# Shaping an antibody Fv against a Methylobacterium DUF6894 protein

A lone arginine stands out among the acidic and nonpolar residues of this site on a DUF6894 domain-containing protein from Methylobacterium. The sequence shown may be just one domain of the protein.

Target: MPQRYFFRLVHAETVIEDPTGVVADDLDQALVEALAAIAELRTEGELPGDAGDWQLEIKDEAGILLSTLHLD

Starting Fv: VH: QVQLVQSGAEVKKPGASVKLSCKASGFILSISAISWVRQAPGQGLEWMGEIRNDLGKTNYAQKFQGRVTITADTSTSTAYMELSSLRSEDTAVYYCARVRRAPIEGGKFIFVNILDSWGQGTLVTVSS VL: DIQMTQSPSSLSASVGDKVTITCHASQGIENDLAWYQQKPGKAPKPLIYAAKYLQSGVPSRFSGGGSGADYTLTISSLQPEDFATYYCQQYFSTPDTFGQGTKVEIK

Predicted complex (target, then binder):
Amino acid sequence: MPQRYFFRLVHAETVIEDPTGVVADDLDQALVEALAAIAELRTEGELPGDAGDWQLEIKDEAGILLSTLHLD
Amino acid sequence: QVQLVQSGAEVKKPGASVKLSCKASGFILSISAISWVRQAPGQGLEWMGEIRNDLGKTNYAQKFQGRVTITADTSTSTAYMELSSLRSEDTAVYYCARVRRAPIEGGKFIFVNILDSWGQGTLVTVSS
Amino acid sequence: DIQMTQSPSSLSASVGDKVTITCHASQGIENDLAWYQQKPGKAPKPLIYAAKYLQSGVPSRFSGGGSGADYTLTISSLQPEDFATYYCQQYFSTPDTFGQGTKVEIK
């Protein structure tokens, strides 16, 4: 069932919030959307820091943490 | 610099097919999405479909169901759109555009699905 | 499919005028809305995304607003380069759909 998922990128003390979210059919699709957006940000040079150790948090509309991934 | 360069104008007869190309540079096509939008003379913009290389899928507007095929060749950084069974009402300028997903604004990223860079357009004329 | 209806279809205005264009969606779209500017013979250019955020390089005289199914594009003080056709686009659900356009002409 489609719903809106919200993302949060964390690296040490740095937090990048996603105030708008994205509509996705399920958590797996939300994850794919987030990874695609992160790849775009890296290609554009918009993520601070050099490399990995970023964490991606995925929450639902109620703010419930659904997944956390360590990014390279 | 992001750039999309489209193939040249085409003249076709009803019933034929046309295949247009869209050469991408300044970004990585294999992790990107491309949309095709057309505009008939004096008319508005009409979304035809997209290829989501990042998600490994294609989506088409119902109006073009069965007639449109959108593909990409990431080794040549080129997207393609083929429209078959052409009719006079398919006369239009056809644009390709890159889909932008996540601009950063004020330390936040904003999920979007907007067409931020457009090709120059290709005129396809269908006449008997 | 979500239908997008712009109002007005065209308008005439003078340099310095405030211009407001509206976009109505056939259902709520949760601010998944963009505005584009198109000049004759040119491809469209994005102006606003997520209903209210300005694309990089867009002058601050442009602003976006609204929520739910009803959205606006405002040009606070019209400039000569702003005479163009403006389109809204929803990206809430596939297929993406555009409004029919609003032509802003010199008076």

All structures and effects on binding here come from computation, not experiment. HC and LC mark the binder's heavy and light chains, each numbered sequentially along the sequence shown.

## 1. HC F109R

Does HC F109R leave binding intact?

Result: No, it is predicted to impair binding. In CDR-H3, HC Phe109 lies against target Phe7, Leu9, Ile16 and Asp18, and its backbone hydrogen-bonds to that of target Glu17. The arginine cannot be placed reliably, so its contacts are unknown, but a charge probably suits this largely nonpolar patch poorly. The starting design stays.

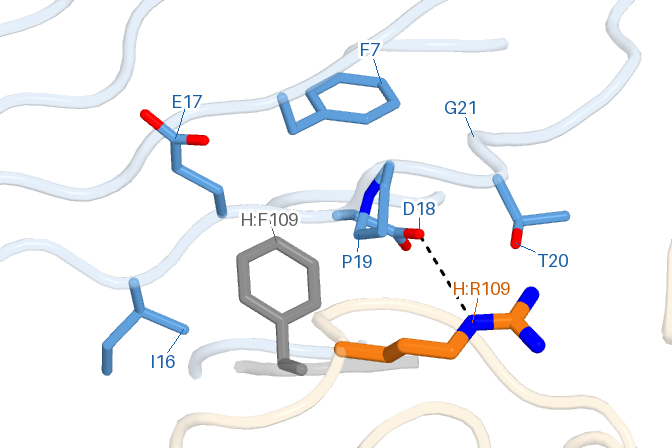
HC F109R near target Phe7, Ile16 and Glu17, with the old side chain gray, the new one orange and target residues blue. Only one of the repeated predictions is pictured each time, with dashes for its possible hydrogen bonds; the text goes by what most predictions agree on, which may be fewer bonds.

## 2. HC F109L

Could you check whether HC F109L gives the target a stronger partner than the best design so far?

Result: No, an equivalent one by prediction. Leucine keeps the backbone bond to target Glu17 and the contact with Asp18, but gives up Phe7, Leu9 and Ile16. The aromatic ring thus seems dispensable, although the replacement is not adopted.

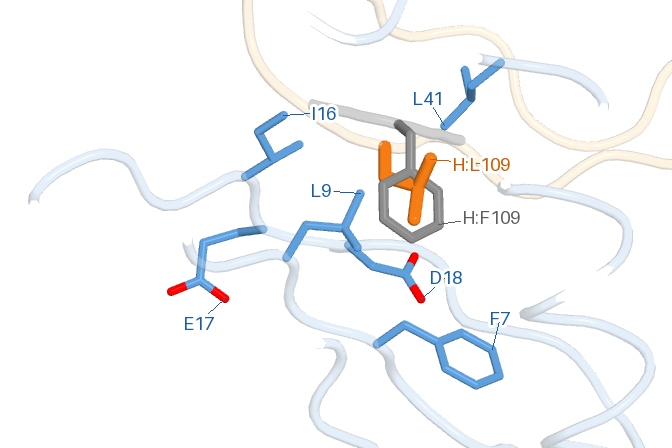
HC F109L beside target Phe7, Leu9, Ile16, Glu17 and Asp18.

## 3. HC K108Q + F109I

Does HC K108Q + F109I confer improved recognition of the target?

Result: Yes, modelled recognition improves. HC Gln108 keeps the lysine's contact with target Pro19 but not with Glu17. HC Ile109 retains Leu9, Ile16 and the Glu17 backbone bond, exchanging Phe7 and Asp18 for Leu41. Elsewhere, HC Asp54 eases away from target Ala36.

A branched side chain may fit well between the target's strand and helix, but neither replacement can be credited alone. Both are carried forward.

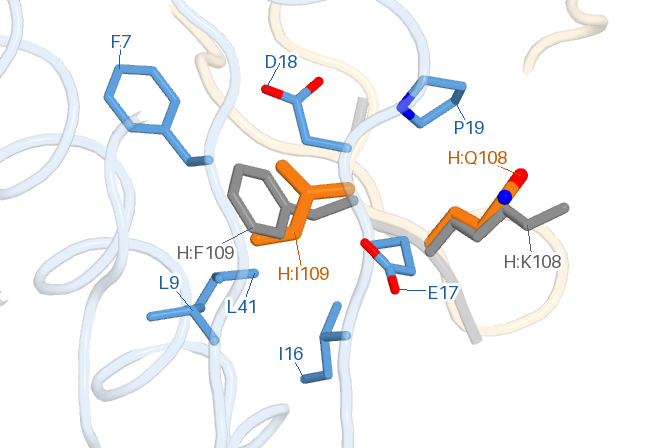
HC K108Q + F109I with target Leu9, Ile16, Glu17, Pro19 and Leu41.

## 4. HC I31V

Suppose HC I31V were present. Would the Fv become a poorer binder?

Result: No, it is expected to be about as good as before. HC Ile31 in CDR-H1 rests on Ala39 of the target helix, while the shorter valine makes no lasting contact. That small contact apparently contributes little. Isoleucine stays.

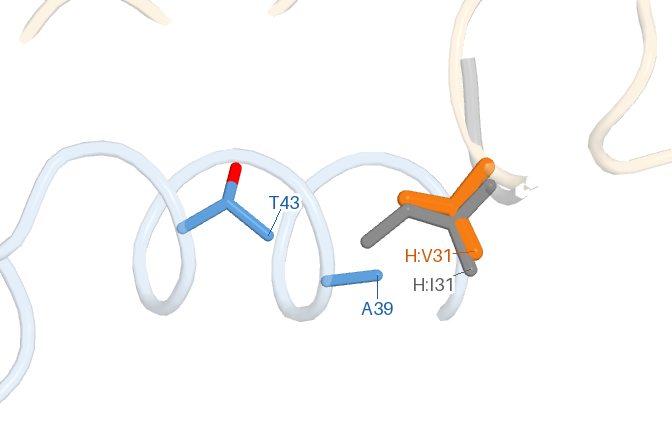
HC I31V near target Ala39 and Thr43.

## 5. HC D54A

Would the HC D54A variant outcompete the best design so far for the target?

Result: Yes, the prediction suggests it would. In CDR-H2, HC Asp54 only grazes target Ala36, and alanine lightly brushes Val32, Glu33 and Ala36. Neighboring HC Leu55 gains target Gln29 and Glu33. Target Glu40 picks up a hydrogen bond from HC Ser32, while losing its contacts with HC Arg100 and the HC Arg101 backbone.

A small, uncharged side chain may let the loop settle against this acidic helix. The replacement is carried forward.

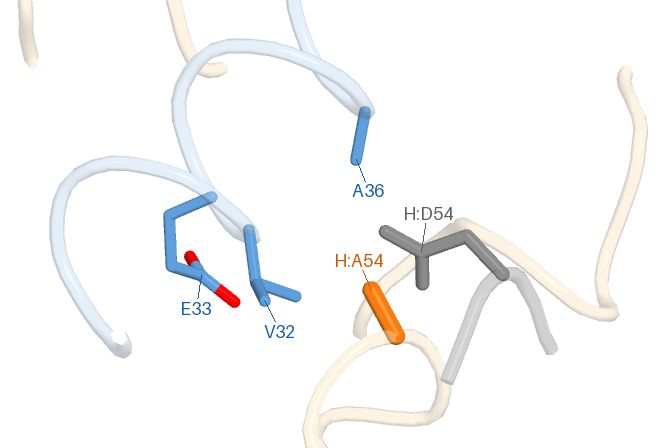
HC D54A facing target Val32, Glu33 and Ala36.

## 6. HC A54F + R101S

Good or bad for binding: HC A54F + R101S?

Result: Bad, and by a large predicted margin. HC Phe54 presses on target Leu35 and Ala36, while HC Leu55 loses Gln29 and Glu33. In CDR-H3, HC Ser101 trades the arginine's salt bridge to target Glu33 and its packing with Glu33 and Ala37 for a backbone hydrogen bond to Glu40.

Crowding at HC 54, lost contacts at HC 101, or both could be responsible. Neither replacement is kept.

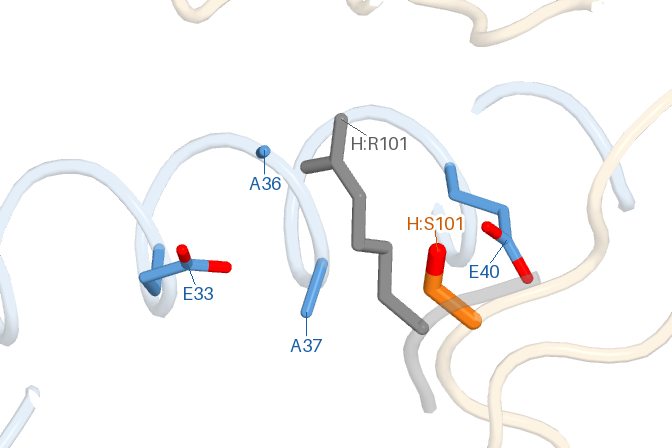
HC R101S with target Glu33, Ala36, Ala37 and Glu40.

## 7. HC R98G + R101Y

Does HC R98G + R101Y leave binding intact?

Result: No, computed binding is impaired. Glycine removes the salt bridge from HC Arg98 to target Glu44 and may also loosen the base of CDR-H3. HC Tyr101 gives up the bridge to target Glu33, instead lying over Ala36 and Ala37 with a backbone hydrogen bond to Glu40. Two positive charges leave an acidic surface together, so this design alone cannot apportion the loss. Both arginines stay.

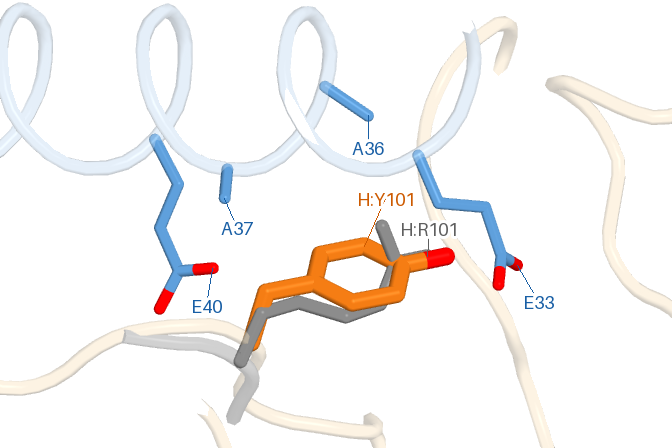
HC R101Y against target Glu33, Ala36, Ala37 and Glu40.

## 8. HC A54N

Would HC A54N give the target a stronger partner than the best design so far?

Result: No, a much weaker one is predicted. Asparagine sits more firmly on target Val32 and Ala36 than alanine does. HC Arg100 and Arg101 regain target Glu40, but HC Ser32 loses it, HC Leu55 loses Glu33 and HC Ile109 loses Asp18.

Because asparagine is neutral, removing aspartate's charge cannot be the whole story here. Small size or low polarity probably matters, though the contacts do not explain so steep a drop. Alanine stays.

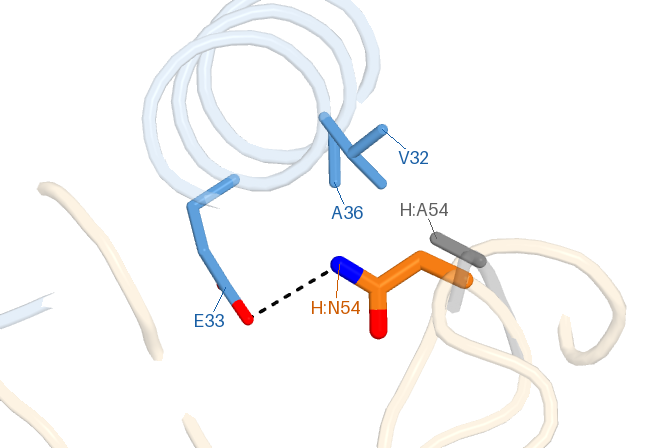
HC A54N beside target Val32, Glu33 and Ala36.

## 9. HC A102S + I104V

Does HC A102S + I104V confer improved recognition of the target?

Result: No; predicted recognition is unaffected. Where HC Ala102 only skims target Ala37 and Leu41, serine hydrogen-bonds to the Ala37 backbone and nestles against Leu41. HC Val104 contacts Leu41 just as isoleucine does. HC Arg100 gains a salt bridge to target Glu44, and HC Ser32 loses its bond to Glu40. The new polar contacts may merely repay the cost of shedding water. The pair is set aside.

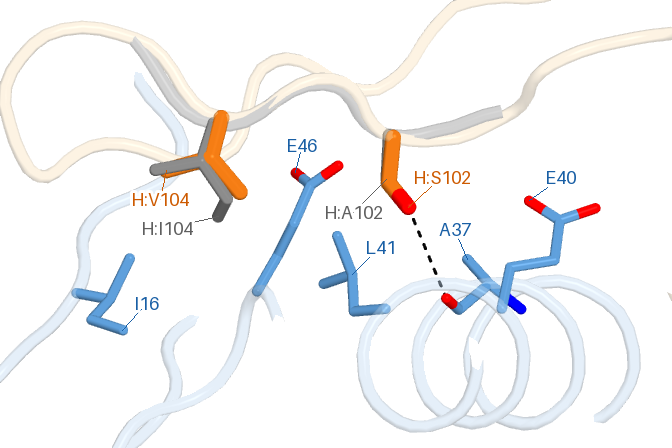
HC A102S + I104V around target Ala37, Glu40 and Leu41.

## 10. HC F111Y

Suppose HC F111Y were present. Would the Fv become a poorer binder?

Result: Yes, a far poorer one in the model. HC Phe111 of CDR-H3 sits among target Phe7, Asp18, Val22 and Ala34. Tyrosine keeps Phe7 and Val22 and adds a hydrogen bond to Glu33 and a backbone-mediated one with Thr20, but loses Asp18 and Ala34. The hydroxyl probably disturbs a snug, mostly nonpolar pocket at a cost those bonds cannot cover. Phenylalanine stays.

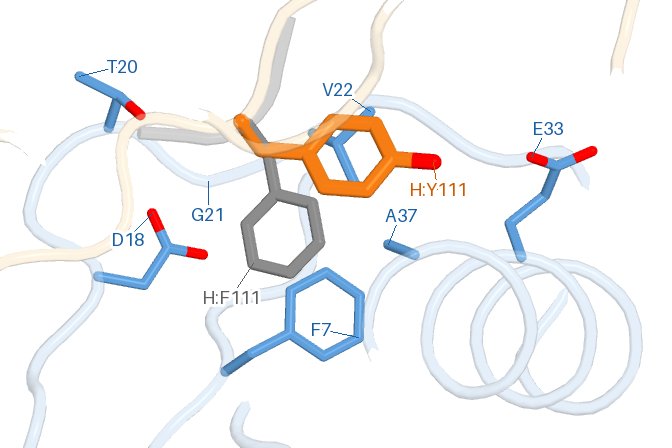
HC F111Y among target Phe7, Thr20, Val22 and Glu33.

## 11. HC V99H + LC D32W

Would the HC V99H + LC D32W variant outcompete the best design so far?

Result: No, it is predicted to lose by a wide margin. HC 99 in CDR-H3 makes only glancing contact with target Glu40 as either residue. In CDR-L1, LC Trp32 leans on target Arg4, the site's lone arginine, but cannot form the aspartate's salt bridge. LC Phe92 also loses target Val23.

The broken charge pair is a plausible cause, although histidine could disturb its own loop. Neither replacement is kept.

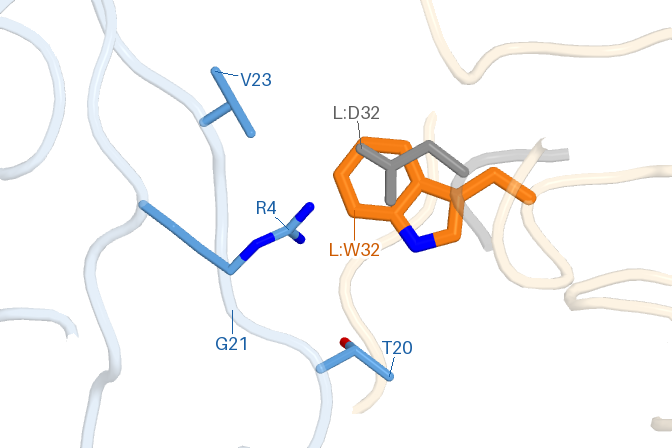
LC D32W near target Arg4, Thr20, Gly21 and Val23.

## 12. HC R101Y

Good or bad for binding: HC R101Y on its own?

Result: Neither good nor bad, as computed. Tyrosine drops the salt bridge to target Glu33 and covers Ala36 and Ala37, where its flat ring may compensate. This suggests that the setback in design 7 comes mainly from HC R98G, alone or in combination. With no gain, HC Arg101 stays.

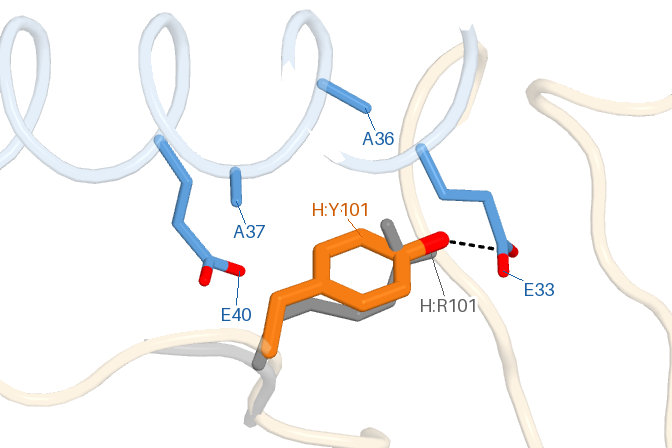
HC R101Y with target Glu33, Ala36 and Ala37.

## 13. HC P103S

Does HC P103S leave binding intact?

Result: Yes, and it improves predicted binding. HC Pro103 has no lasting target contact, and serine only just reaches target Leu41. The larger changes are next door: HC Ala102 closes on Leu41, and HC Ile104 gains target Glu46 and Leu47. Freed from proline's rigid ring, CDR-H3 may fit better around the end of the helix. The replacement is carried forward.

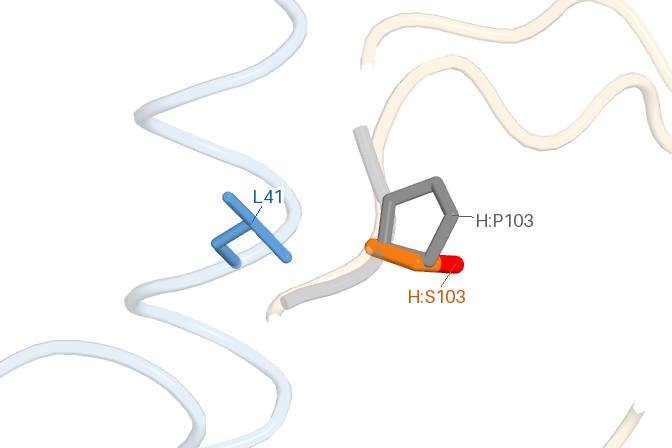
HC P103S near target Leu41.

## 14. HC R100K

Could you check whether HC R100K gives the target a stronger partner than the best design so far?

Result: No, the model makes it an equivalent one. HC Arg100 by now has no stable target contact, whereas lysine forms salt bridges with target Glu44 and Glu46. HC Arg98 also gains one with target Glu40. These charge pairs may be too exposed to water to add much. Arginine stays.

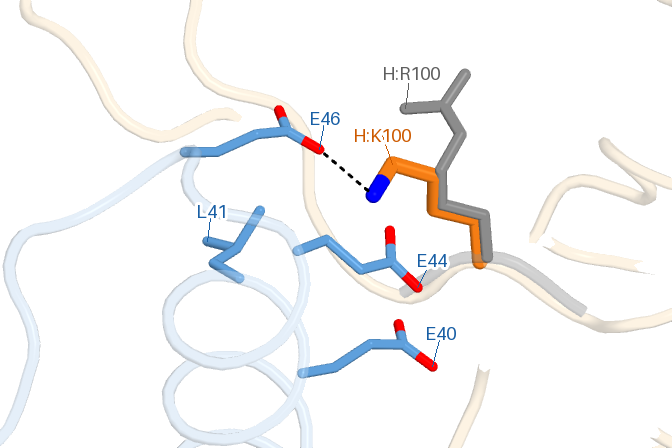
HC R100K near target Glu40, Glu44 and Glu46.

## 15. LC D32Y

Does LC D32Y confer improved recognition of the target?

Result: No, predicted recognition worsens. Tyrosine swaps the salt bridge with target Arg4 for hydrogen bonds to Arg4 and the backbone of Thr20 and Gly21. LC Phe92 loses target Val23, and LC Glu30 is no longer close to the like-charged target Glu61. The neutral bonds seem a poor substitute for the charge pair, so aspartate stays.

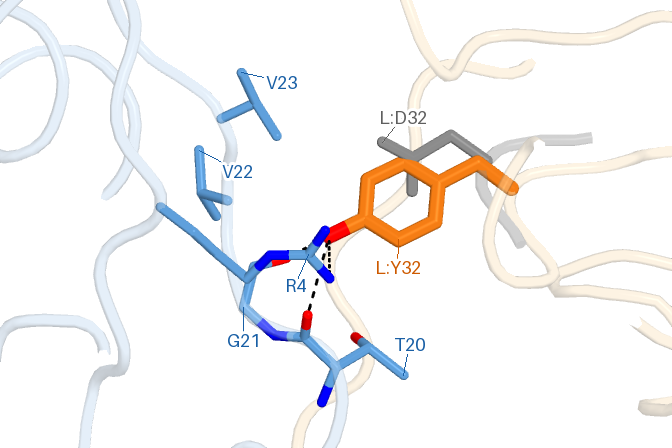
LC D32Y with target Arg4, Thr20 and Gly21.

## 16. LC D32F

Suppose LC D32F were present. Would the Fv become a poorer binder?

Result: Yes, a poorer one is expected. Phenylalanine contacts target Val23 and leaves Arg4. This time LC Phe92 keeps its contact, so the feature shared by all three aromatic replacements is the missing salt bridge, though their bulk may also count. Aspartate again stays.

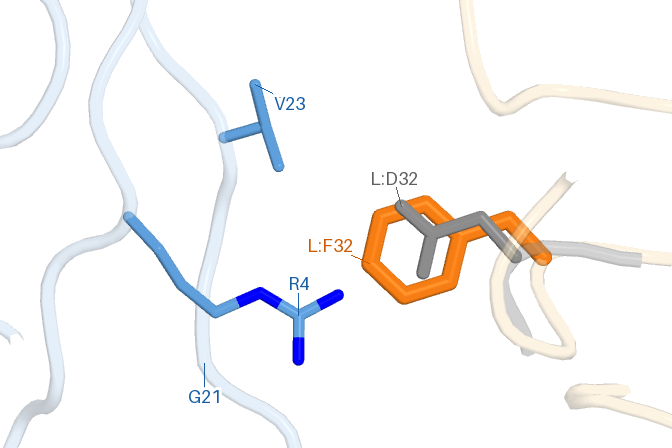
LC D32F beside target Arg4, Gly21 and Val23.

## 17. HC S32A + LC E30D

Would the HC S32A + LC E30D variant outcompete the best design so far?

Result: Plausibly not; they look evenly matched in the prediction. HC 32 in CDR-H1 only brushes target Glu40 before and after. In CDR-L1, LC Asp30 preserves the salt bridge with target Arg4, sits against it, and avoids the glutamate's closeness to target Glu61. Keeping the charge pair may be what matters most. The pair of replacements is not adopted.

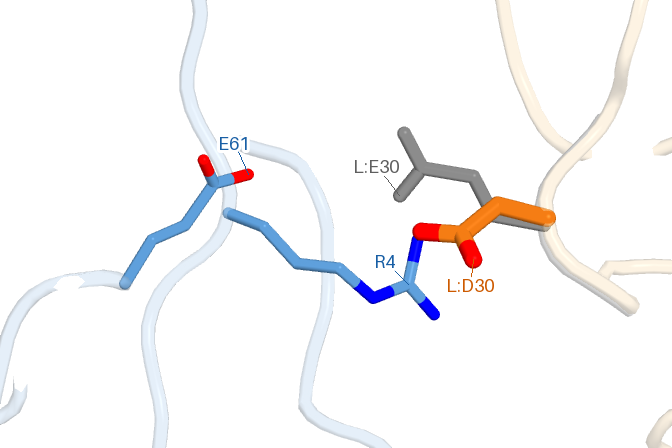
LC E30D near target Arg4 and Glu61.

## The resulting Fv

The best overall is design 13, carrying HC D54A + P103S + K108Q + F109I. It is predicted to bind far better than the starting Fv, with a confidently modelled interface.

Final Fv: VH: QVQLVQSGAEVKKPGASVKLSCKASGFILSISAISWVRQAPGQGLEWMGEIRNALGKTNYAQKFQGRVTITADTSTSTAYMELSSLRSEDTAVYYCARVRRASIEGGQIIFVNILDSWGQGTLVTVSS VL: DIQMTQSPSSLSASVGDKVTITCHASQGIENDLAWYQQKPGKAPKPLIYAAKYLQSGVPSRFSGGGSGADYTLTISSLQPEDFATYYCQQYFSTPDTFGQGTKVEIK

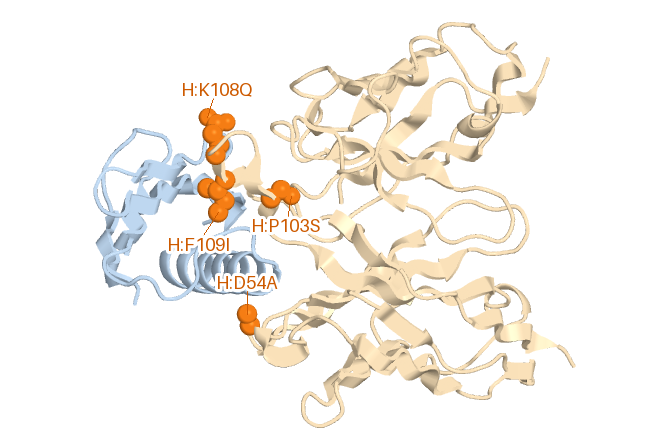
The whole final complex, with the target pale blue, the binder pale orange and side chains that differ from the start as orange spheres.

## What this target wants from a binder

The predictions favor a nonpolar CDR-H3 core. HC 111 does best as phenylalanine against target Phe7, Val22 and Ala34. HC 109 suits a hydrophobic residue with its backbone paired to target Glu17, and the preferred combination is HC Ile109 with HC Gln108.

Along the target helix, they favor alanine at HC 54, beside the contacts made by HC Leu55. Serine is preferred to proline at HC 103, apparently helping HC Ala102 and Ile104 meet target Leu41 and Leu47.

The charges most worth keeping are LC Asp32 opposite target Arg4 and, on less direct evidence, HC Arg98 opposite target Glu44. LC 30 appears to accept either acid, HC 100 arginine or lysine, and HC 101 arginine or tyrosine.

The predictions argue against arginine at HC 109, tyrosine at HC 111, aspartate or asparagine at HC 54, and aromatic rings at LC 32. Extra hydrogen bonds or salt bridges do not by themselves bring stronger predicted binding.